Refining a minibinder against a bacterial four-helix bundle protein

The target, a four-helix bundle protein from bacteria, presents a site where nonpolar side chains lie among charged groups and exposed loops. A binder has to cover the greasy surface while compensating nearby polar groups for the water it displaces. The candidate here is a helical minibinder of 64 residues.

Target sequence: MSESLVYKKAFHFSIDIVNFYKTLLKDKKEYILSKQLLRCGTSVGANIKEALDAQSKPDFLSKMNIALKEASEVEYWLDLLKSIDYLDEKLYRDLMSQCIELNRMLSAIVKTVKCQVKQIKDFS

Starting binder sequence: MTRAEAEKWISLALMKDLIESANLSPEDKQELKDAKKKFASSEDDEELAKEIQALIEKYLKASQ

Folding the sequences together gives this model.
């Protein structure tokens, strides 16, 4: 496993999302909204991994920004699933707290690197 | 760009966020500032990088 803290947390989050997805299939017979959540929830870690393998700072920034967008979309689906009683309070708090932490980390990364990419572009 | 450079950018960005917006004591923020300065000027220091990751994880948890 990568030494990167943000990737480690995103991968753990992906595991929890997959497990929640499985409960929606099995216990709630929910197949449509659960697939949307699965896609964006696992894409966070996938895009972080692509960013870690990026060949340039702009490519790194692009992939981190996609990961941030996916994390924001996860918040929407978690709120929706909670609102329709497909997600209990305890699991909602756990998943949402992980998602908010990832969003904070990704936002910090994007903001910092975006300034550096902008400075290089403006200066040249 | 290398994987180590990408991870260093991540770490420095997270430390900046904790210093600027985390609900931490002035003493904890000063520790982060000192560590960030040392890390920013370092090159290829794997032991320091591990210490920085541990420090970030500690203060991310404390700031929640």
């Amino acid at each position: 496993m990568s030494e990167s803290l943000v990737y480690k947390k995103a991968f753990h989050f992906s595991i929890d999302i997959v497990n929640f997805y499985k409960t929606l299939l099995k216990d709630k017979k929910e197949y449509i909204l659960s697939k949307q959540l699965l896609r964006c929830g696992t894409s966070v870690g996938a895009n972080i991994k692509e960013a870690l393998d990026a060949q340039s700072k702009p490519d790194f920034l692009s992939k981190m920004n996609i990961a941030l967008k996916e994390a924001s979309e996860v918040e929407y689906w978690l709120d929706l699933l909670k609102s329709i009683d497909y997600l209990d309070e305890k699991l909602y708090r756990d998943l949402m707290s992980q998602c908010i932490e990832l969003n904070r980390m990704l936002s910090a990364i994007v903001k910092t690197v975006k300034c550096q990419v902008k400075q290089i572009k403006d200066f040249s | 760009m290398t994987r180590a450079e990408a991870e260093k950018w991540i770490s420095l960005a997270l430390m900046k966020d904790l210093i600027e917006s985390a609900n931490l004591s002035p003493e904890d923020k000063q520790e982060l500032k000192d560590a960030k300065k040392k890390f920013a000027s370092s090159e290829d220091d794997e032991e320091l990088a591990k210490e920085i990751q541990a420090l970030i994880e500690k203060y991310l948890k404390a700031s929640q």

Nothing here is measured in a laboratory; the structures and the effects on binding are all a model's predictions.

At the start, the binder's helix 1 lays A6, W9, I10, A13 and L14 across a patch that includes target L52, F60, M64, M105 and I109. Helix 3 runs past target L5 toward R104. Each trial makes one or more replacements in the incumbent, the best design so far, and they are carried forward only if the variant scores above it.

Trial 1. L18K puts a lysine in helix 1, in place of a leucine that only grazes target R104. The variant scores far below the incumbent, and the model cannot place it on the target with confidence. With no reliable contacts to read, the cause is uncertain: the leucine may support the binder's own fold, and a positive charge may be unwelcome near R104.

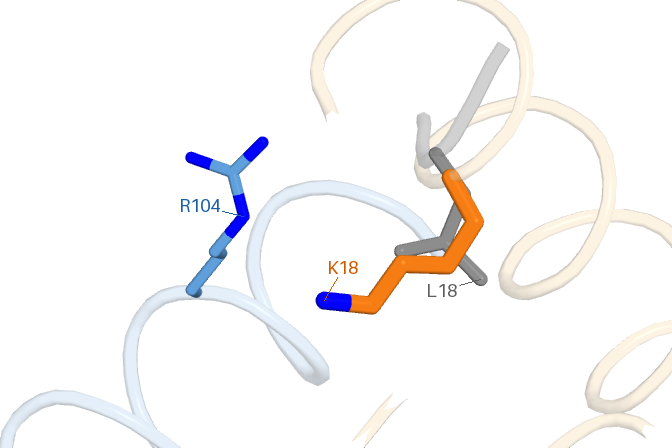
Binder L18K beside target R104, with the old side chain in gray, the new one in orange and the target in blue. In every panel, a dashed line is a polar contact in that particular model; the discussion ignores those that don't recur across predictions.

Trial 2. S21N+E57P changes a loop serine that brushes target R104 and a helix 3 glutamate that rests on target L5 and pairs with K8. Together they are predicted to weaken binding. Binder N21 stays marginal, P57 keeps the L5 contact without the salt bridge, and binder L60 and S63 lose their contacts with target M105 and R104, respectively. Proline lacks a backbone NH and may distort helix 3, although neither replacement is tested alone.

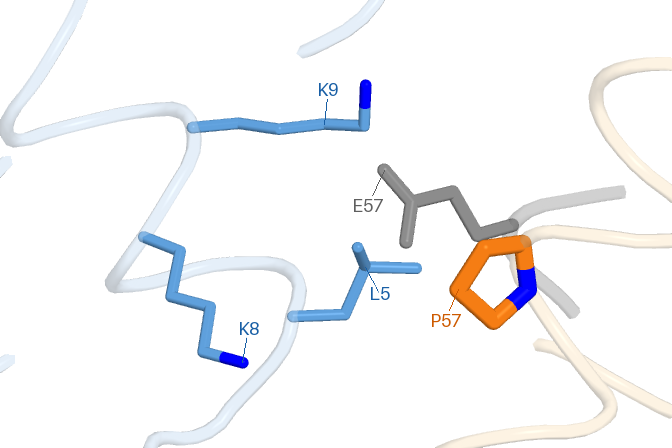
Binder E57P with target L5, K8 and K9.

Trial 3. E57D shortens that same glutamate, the partner of target L5 and K8, by one methylene group. This is predicted to improve binding, and the variant becomes the incumbent. Binder D57 still touches L5 but now pairs with target K9, despite the nearby negative charge of target E101, while binder Q53 settles against target S4 and L5. The shorter acid may let helix 3 sit more snugly.

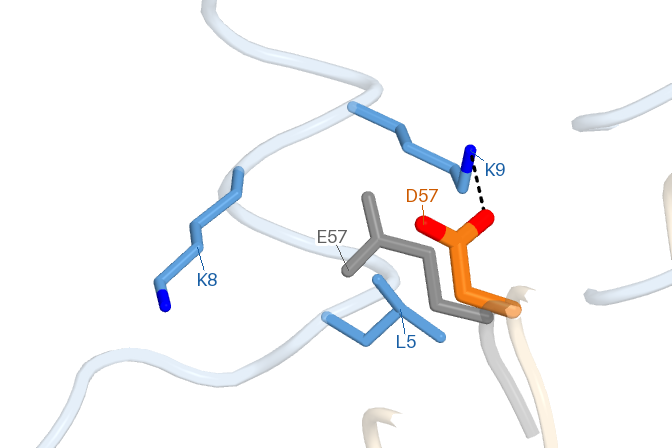
Binder E57D with target L5, K8 and K9.

Trial 4. S63W installs a tryptophan near the end of helix 3, where serine hydrogen-bonds to target R104. The result scores below the incumbent. The ring leans on R104 without that bond, and binder A6 and A13 lose touch with target L52 and I109, respectively. The added bulk seems to cost a polar contact and shift helix 1 as well.

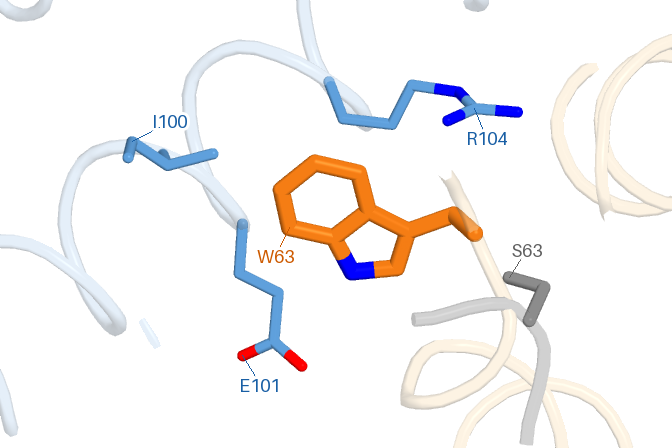
Binder S63W near target I100, E101 and R104.

Trial 5. Q53V exchanges a glutamine that lies against target S4 and L5 and hydrogen-bonds to the L5 backbone. The replacement is predicted to impair binding. Valine keeps only the nonpolar contact with L5, and binder K50 parts from target S2. Exposed backbone generally benefits from a polar partner, so losing the amide is probably part of the cost.

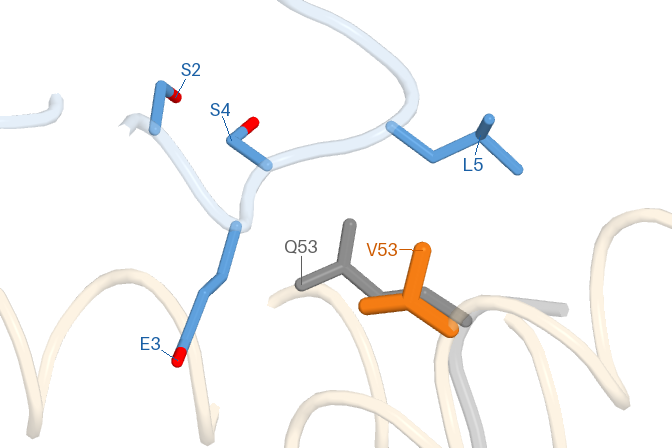
Binder Q53V alongside target S2, E3, S4 and L5.

Trial 6. R3I replaces a helix 1 arginine that, in the incumbent, touches target L52 and sits near the similarly charged K49. Isoleucine is predicted to diminish binding. It removes the charge conflict but only skims target L52 and D53. A short, branched hydrocarbon may be a poor match for this largely polar edge of the site.

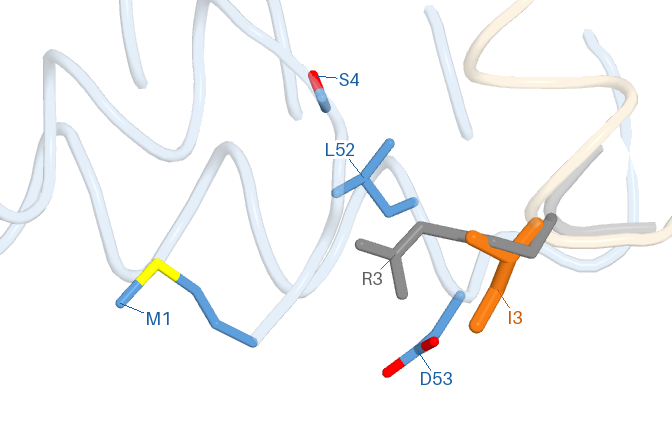
Binder R3I among target M1, S4, L52 and D53.

Trial 7. L18M+D57E alters the leucine at the fringe of target R104 and reverts the aspartate that contacts target L5 and K9. The pair scores far below the incumbent. Binder M18 finds no lasting target contact and E57 touches L5 with no salt bridge, although binder R3 gains one with target D53. Trial 3 already favors aspartate, and the larger gap here suggests that losing L18 adds a penalty of its own.

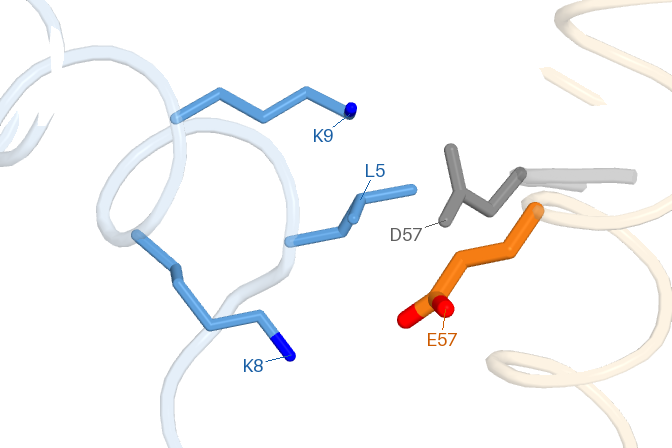
Binder D57E with target L5, K8 and K9.

Trial 8. R3E+S21D places acids at the arginine beside target K49 and L52 and at the serine that lightly touches target R104. The combination is predicted to strengthen binding, and both replacements are carried forward. Binder E3 keeps the L52 contact and hydrogen-bonds to target S2, though it lies near the acidic target D53. Binder D21 forms a salt bridge with R104. Either new interaction, or relief of the repulsion with K49, could be responsible, and the trial cannot separate them.

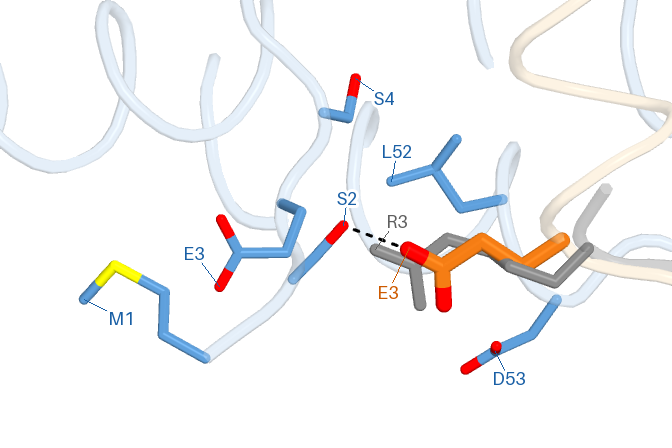
Binder R3E with target residues including S2, L52 and D53.

Trial 9. E3M+Q53F puts nonpolar side chains at two binder positions that hydrogen-bond to target S2 and the L5 backbone, respectively. This is predicted to weaken binding greatly. Binder M3 touches target L52 and F53 spreads over target E3, S4 and L5, but the hydrogen bonds are gone. Nonpolar contact appears to be a poor substitute along the target's N-terminus, though each replacement's share is unknown.

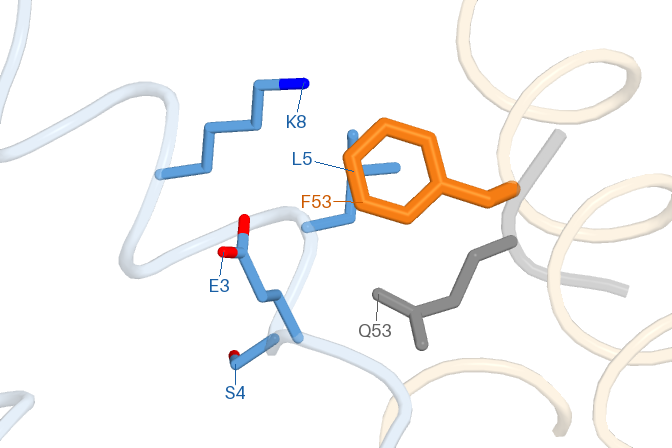
Binder Q53F beside target E3, S4, L5 and K8.

Trial 10. A13Y enlarges a helix 1 alanine that nestles against target I109 and T112. The variant scores far below the incumbent. Tyrosine keeps those contacts, reaches target V113 and hydrogen-bonds to Q116, but binder A6 leaves target F60 and binder K61 approaches the positive target K9. The ring may wedge the binder out of position, so a richer set of local contacts need not mean a better overall fit.

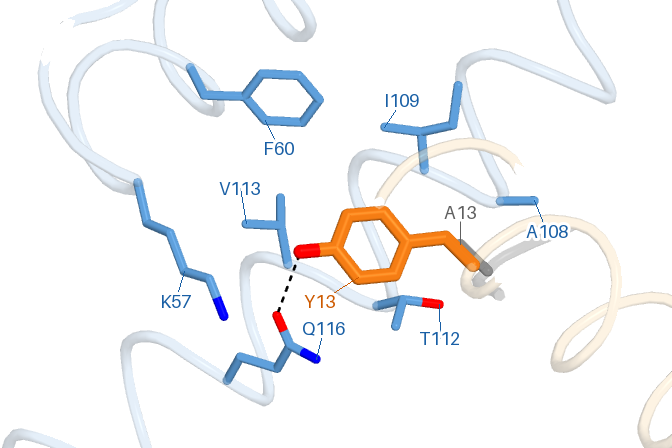
Binder A13Y with target residues including I109, T112, V113 and Q116.

Trial 11. E7Y+S63W brings aromatic rings to a glutamate that hydrogen-bonds to target S4 and to the serine bonded to target R104. The pair is predicted to impair binding severely. Binder Y7 lies along target S2, E3 and S4, bonding to the backbone of that E3, while W63 meets target I100 and R104. The original hydrogen bonds vanish, and binder E3 and L60 lose target L52 and R104, respectively. Given trial 4, tryptophan probably contributes, but the tyrosine's effect is not isolated.

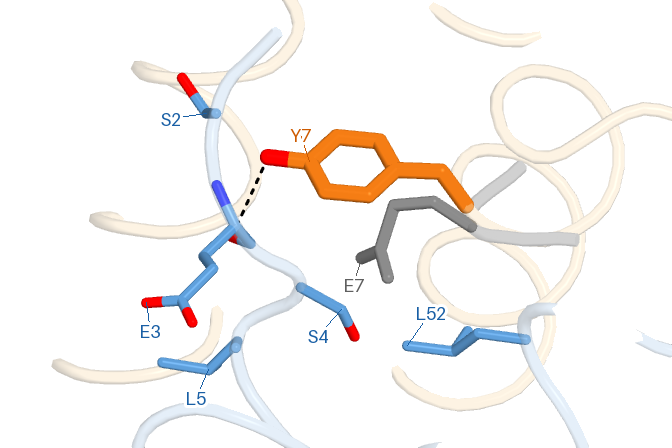
Binder E7Y near target S2, E3, S4, L5 and L52.

Trial 12. Q53E turns the amide that touches target L5 and bonds to its backbone into an acid of nearly the same shape. The change is predicted to diminish binding. Binder E53 retains the hydrogen bond and contacts target S4 and L5, so its own contacts do not explain the result. The cost may lie in partly burying a charge, or in binder A6 slipping off target L52.

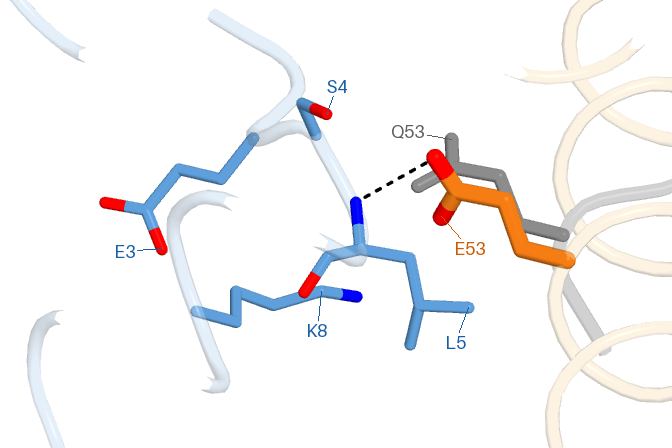
Binder Q53E beside target E3, S4, L5 and K8.

Trial 13. W9I trims a helix 1 tryptophan that lies across target K57 and F60. This replacement is predicted to boost binding and joins the incumbent. Isoleucine touches only F60, while binder M1 regains a backbone hydrogen bond to target Q55 that the starting design had. The smaller side chain plausibly lets the binder's N-terminus settle against that target loop.

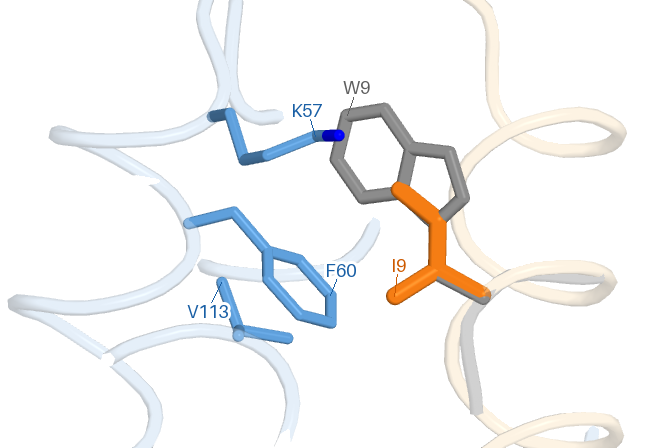
Binder W9I with target K57, F60 and V113.

Trial 14. D17R+L60F reverses the charge of an aspartate that pairs with target R104 and touches A108, and enlarges a leucine resting on target R104 and M105. The variant scores below the incumbent. Binder F60 keeps the leucine's partners, but R17 sits near the positive target K111, and neither it nor binder D21 bridges to R104. Disrupted charge pairing is the likelier cause, though the phenylalanine may also matter.

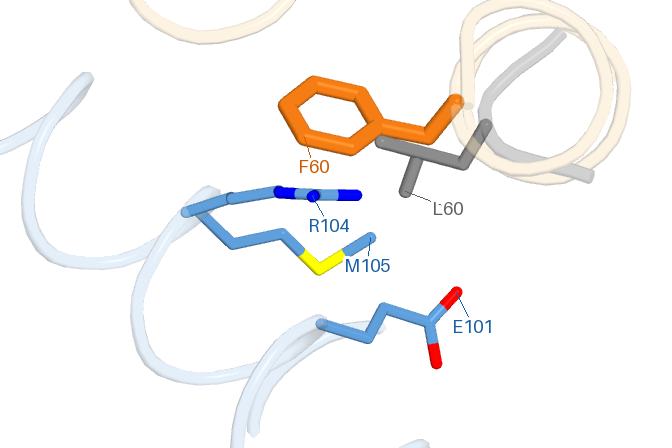
Binder L60F near target E101, R104 and M105.

Trial 15. L14A cuts back a helix 1 leucine that covers target M105 and I109. Alanine is predicted to weaken binding. It makes no persistent contact with the target, although binder A13 and D17 pick up contacts with target A108 and R104, respectively. A methyl group is probably too short to fill this part of the hydrophobic patch.

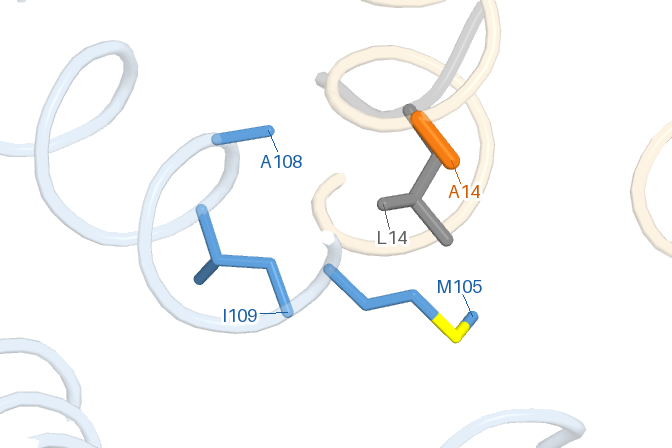
Binder L14A with target M105, A108 and I109.

Trial 16. E7V substitutes valine for the glutamate lying against target S4. Predicted binding is essentially unchanged, so the incumbent stays. Valine also touches S4, binder Q53 gains a hydrogen bond to the backbone of target E3, and binder M1 loses its bond to target Q55. These shifts may offset each other, and the charge at binder position 7 seems dispensable.

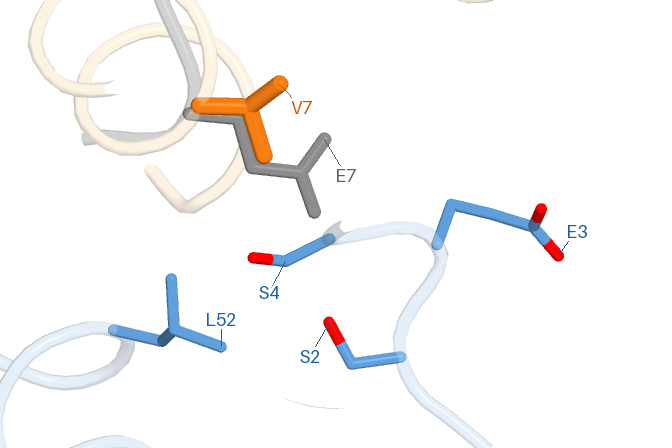
Binder E7V alongside target S2, E3, S4 and L52.

Trial 17. I10Y replaces an isoleucine tucked among target V6, F60, M64 and I109. The tyrosine variant scores below the incumbent. The new side chain hydrogen-bonds to target S4 and the L5 backbone but gives up F60 and M64, and binder E7, I9 and A13 all lose contacts. It is probably too long and polar for the hollow that isoleucine fills.

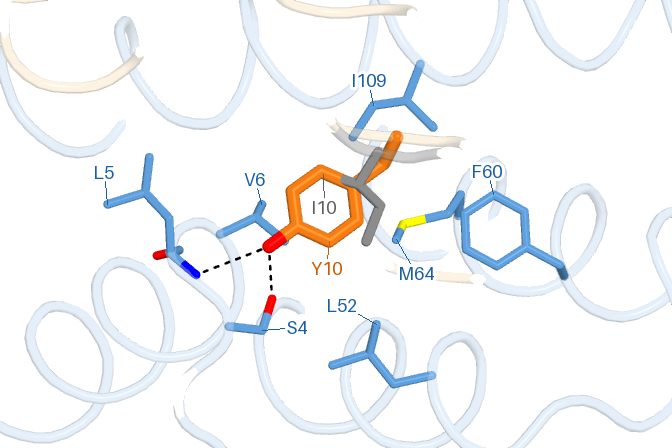
Binder I10Y among target S4, L5, V6, L52, F60, M64 and I109.

Trial 18. M1Y changes the binder's first residue, which touches target A54 and F60 and shares a backbone hydrogen bond with Q55. The replacement is predicted to impair binding. Tyrosine contacts Q55 and F60 but loses A54 and the hydrogen bond, and binder I9 separates from target F60. Flexible methionine may follow this loop more closely than a rigid ring can.

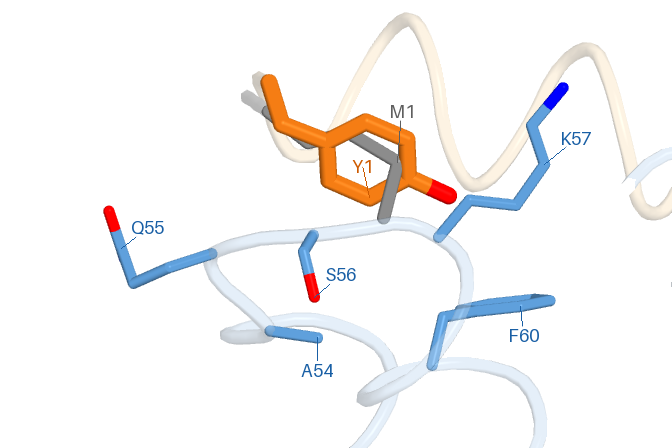
Binder M1Y with target A54, Q55, S56, K57 and F60.

The best design overall is the incumbent from trial 13, which carries R3E+W9I+S21D+E57D. It scores far above the starting design, and its interface is predicted with confidence.

Final binder sequence: MTEAEAEKIISLALMKDLIEDANLSPEDKQELKDAKKKFASSEDDEELAKEIQALIDKYLKASQ

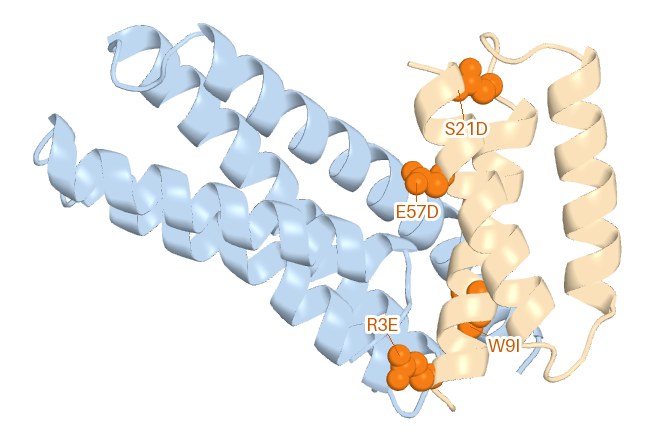
The whole final complex, with the target in pale blue, the binder in pale orange and the side chains that differ from the start as orange spheres.

For this target, the predictions favor a closely fitted nonpolar face on helix 1. Binder A6, I9, I10, A13 and L14 cover the patch formed by target L52, F60, M64, M105 and I109, with binder M1 against the adjoining loop. Size matters position by position: isoleucine is preferred to tryptophan at 9, leucine to alanine at 14, and the existing residues to tyrosine at 1, 10 and especially 13.

Around that face, the favored design has matched polar groups. Binder D17, D21 and S63 surround target R104, although the changes at 17 and 21, like the glutamate at 3, are assessed only in combinations. On helix 3, binder I56 and L60 cover target L5 and M105, the short acid D57 pairs with target K9, and the neutral amide Q53 bonds to the target's L5 backbone. Binder position 7 tolerates valine, whereas L18 appears worth keeping despite its scant contact with the target. The predictions argue against positive charges near target R104, proline within helix 3, and trading the polar side chains at binder positions 3, 53 and 63 for hydrophobic ones.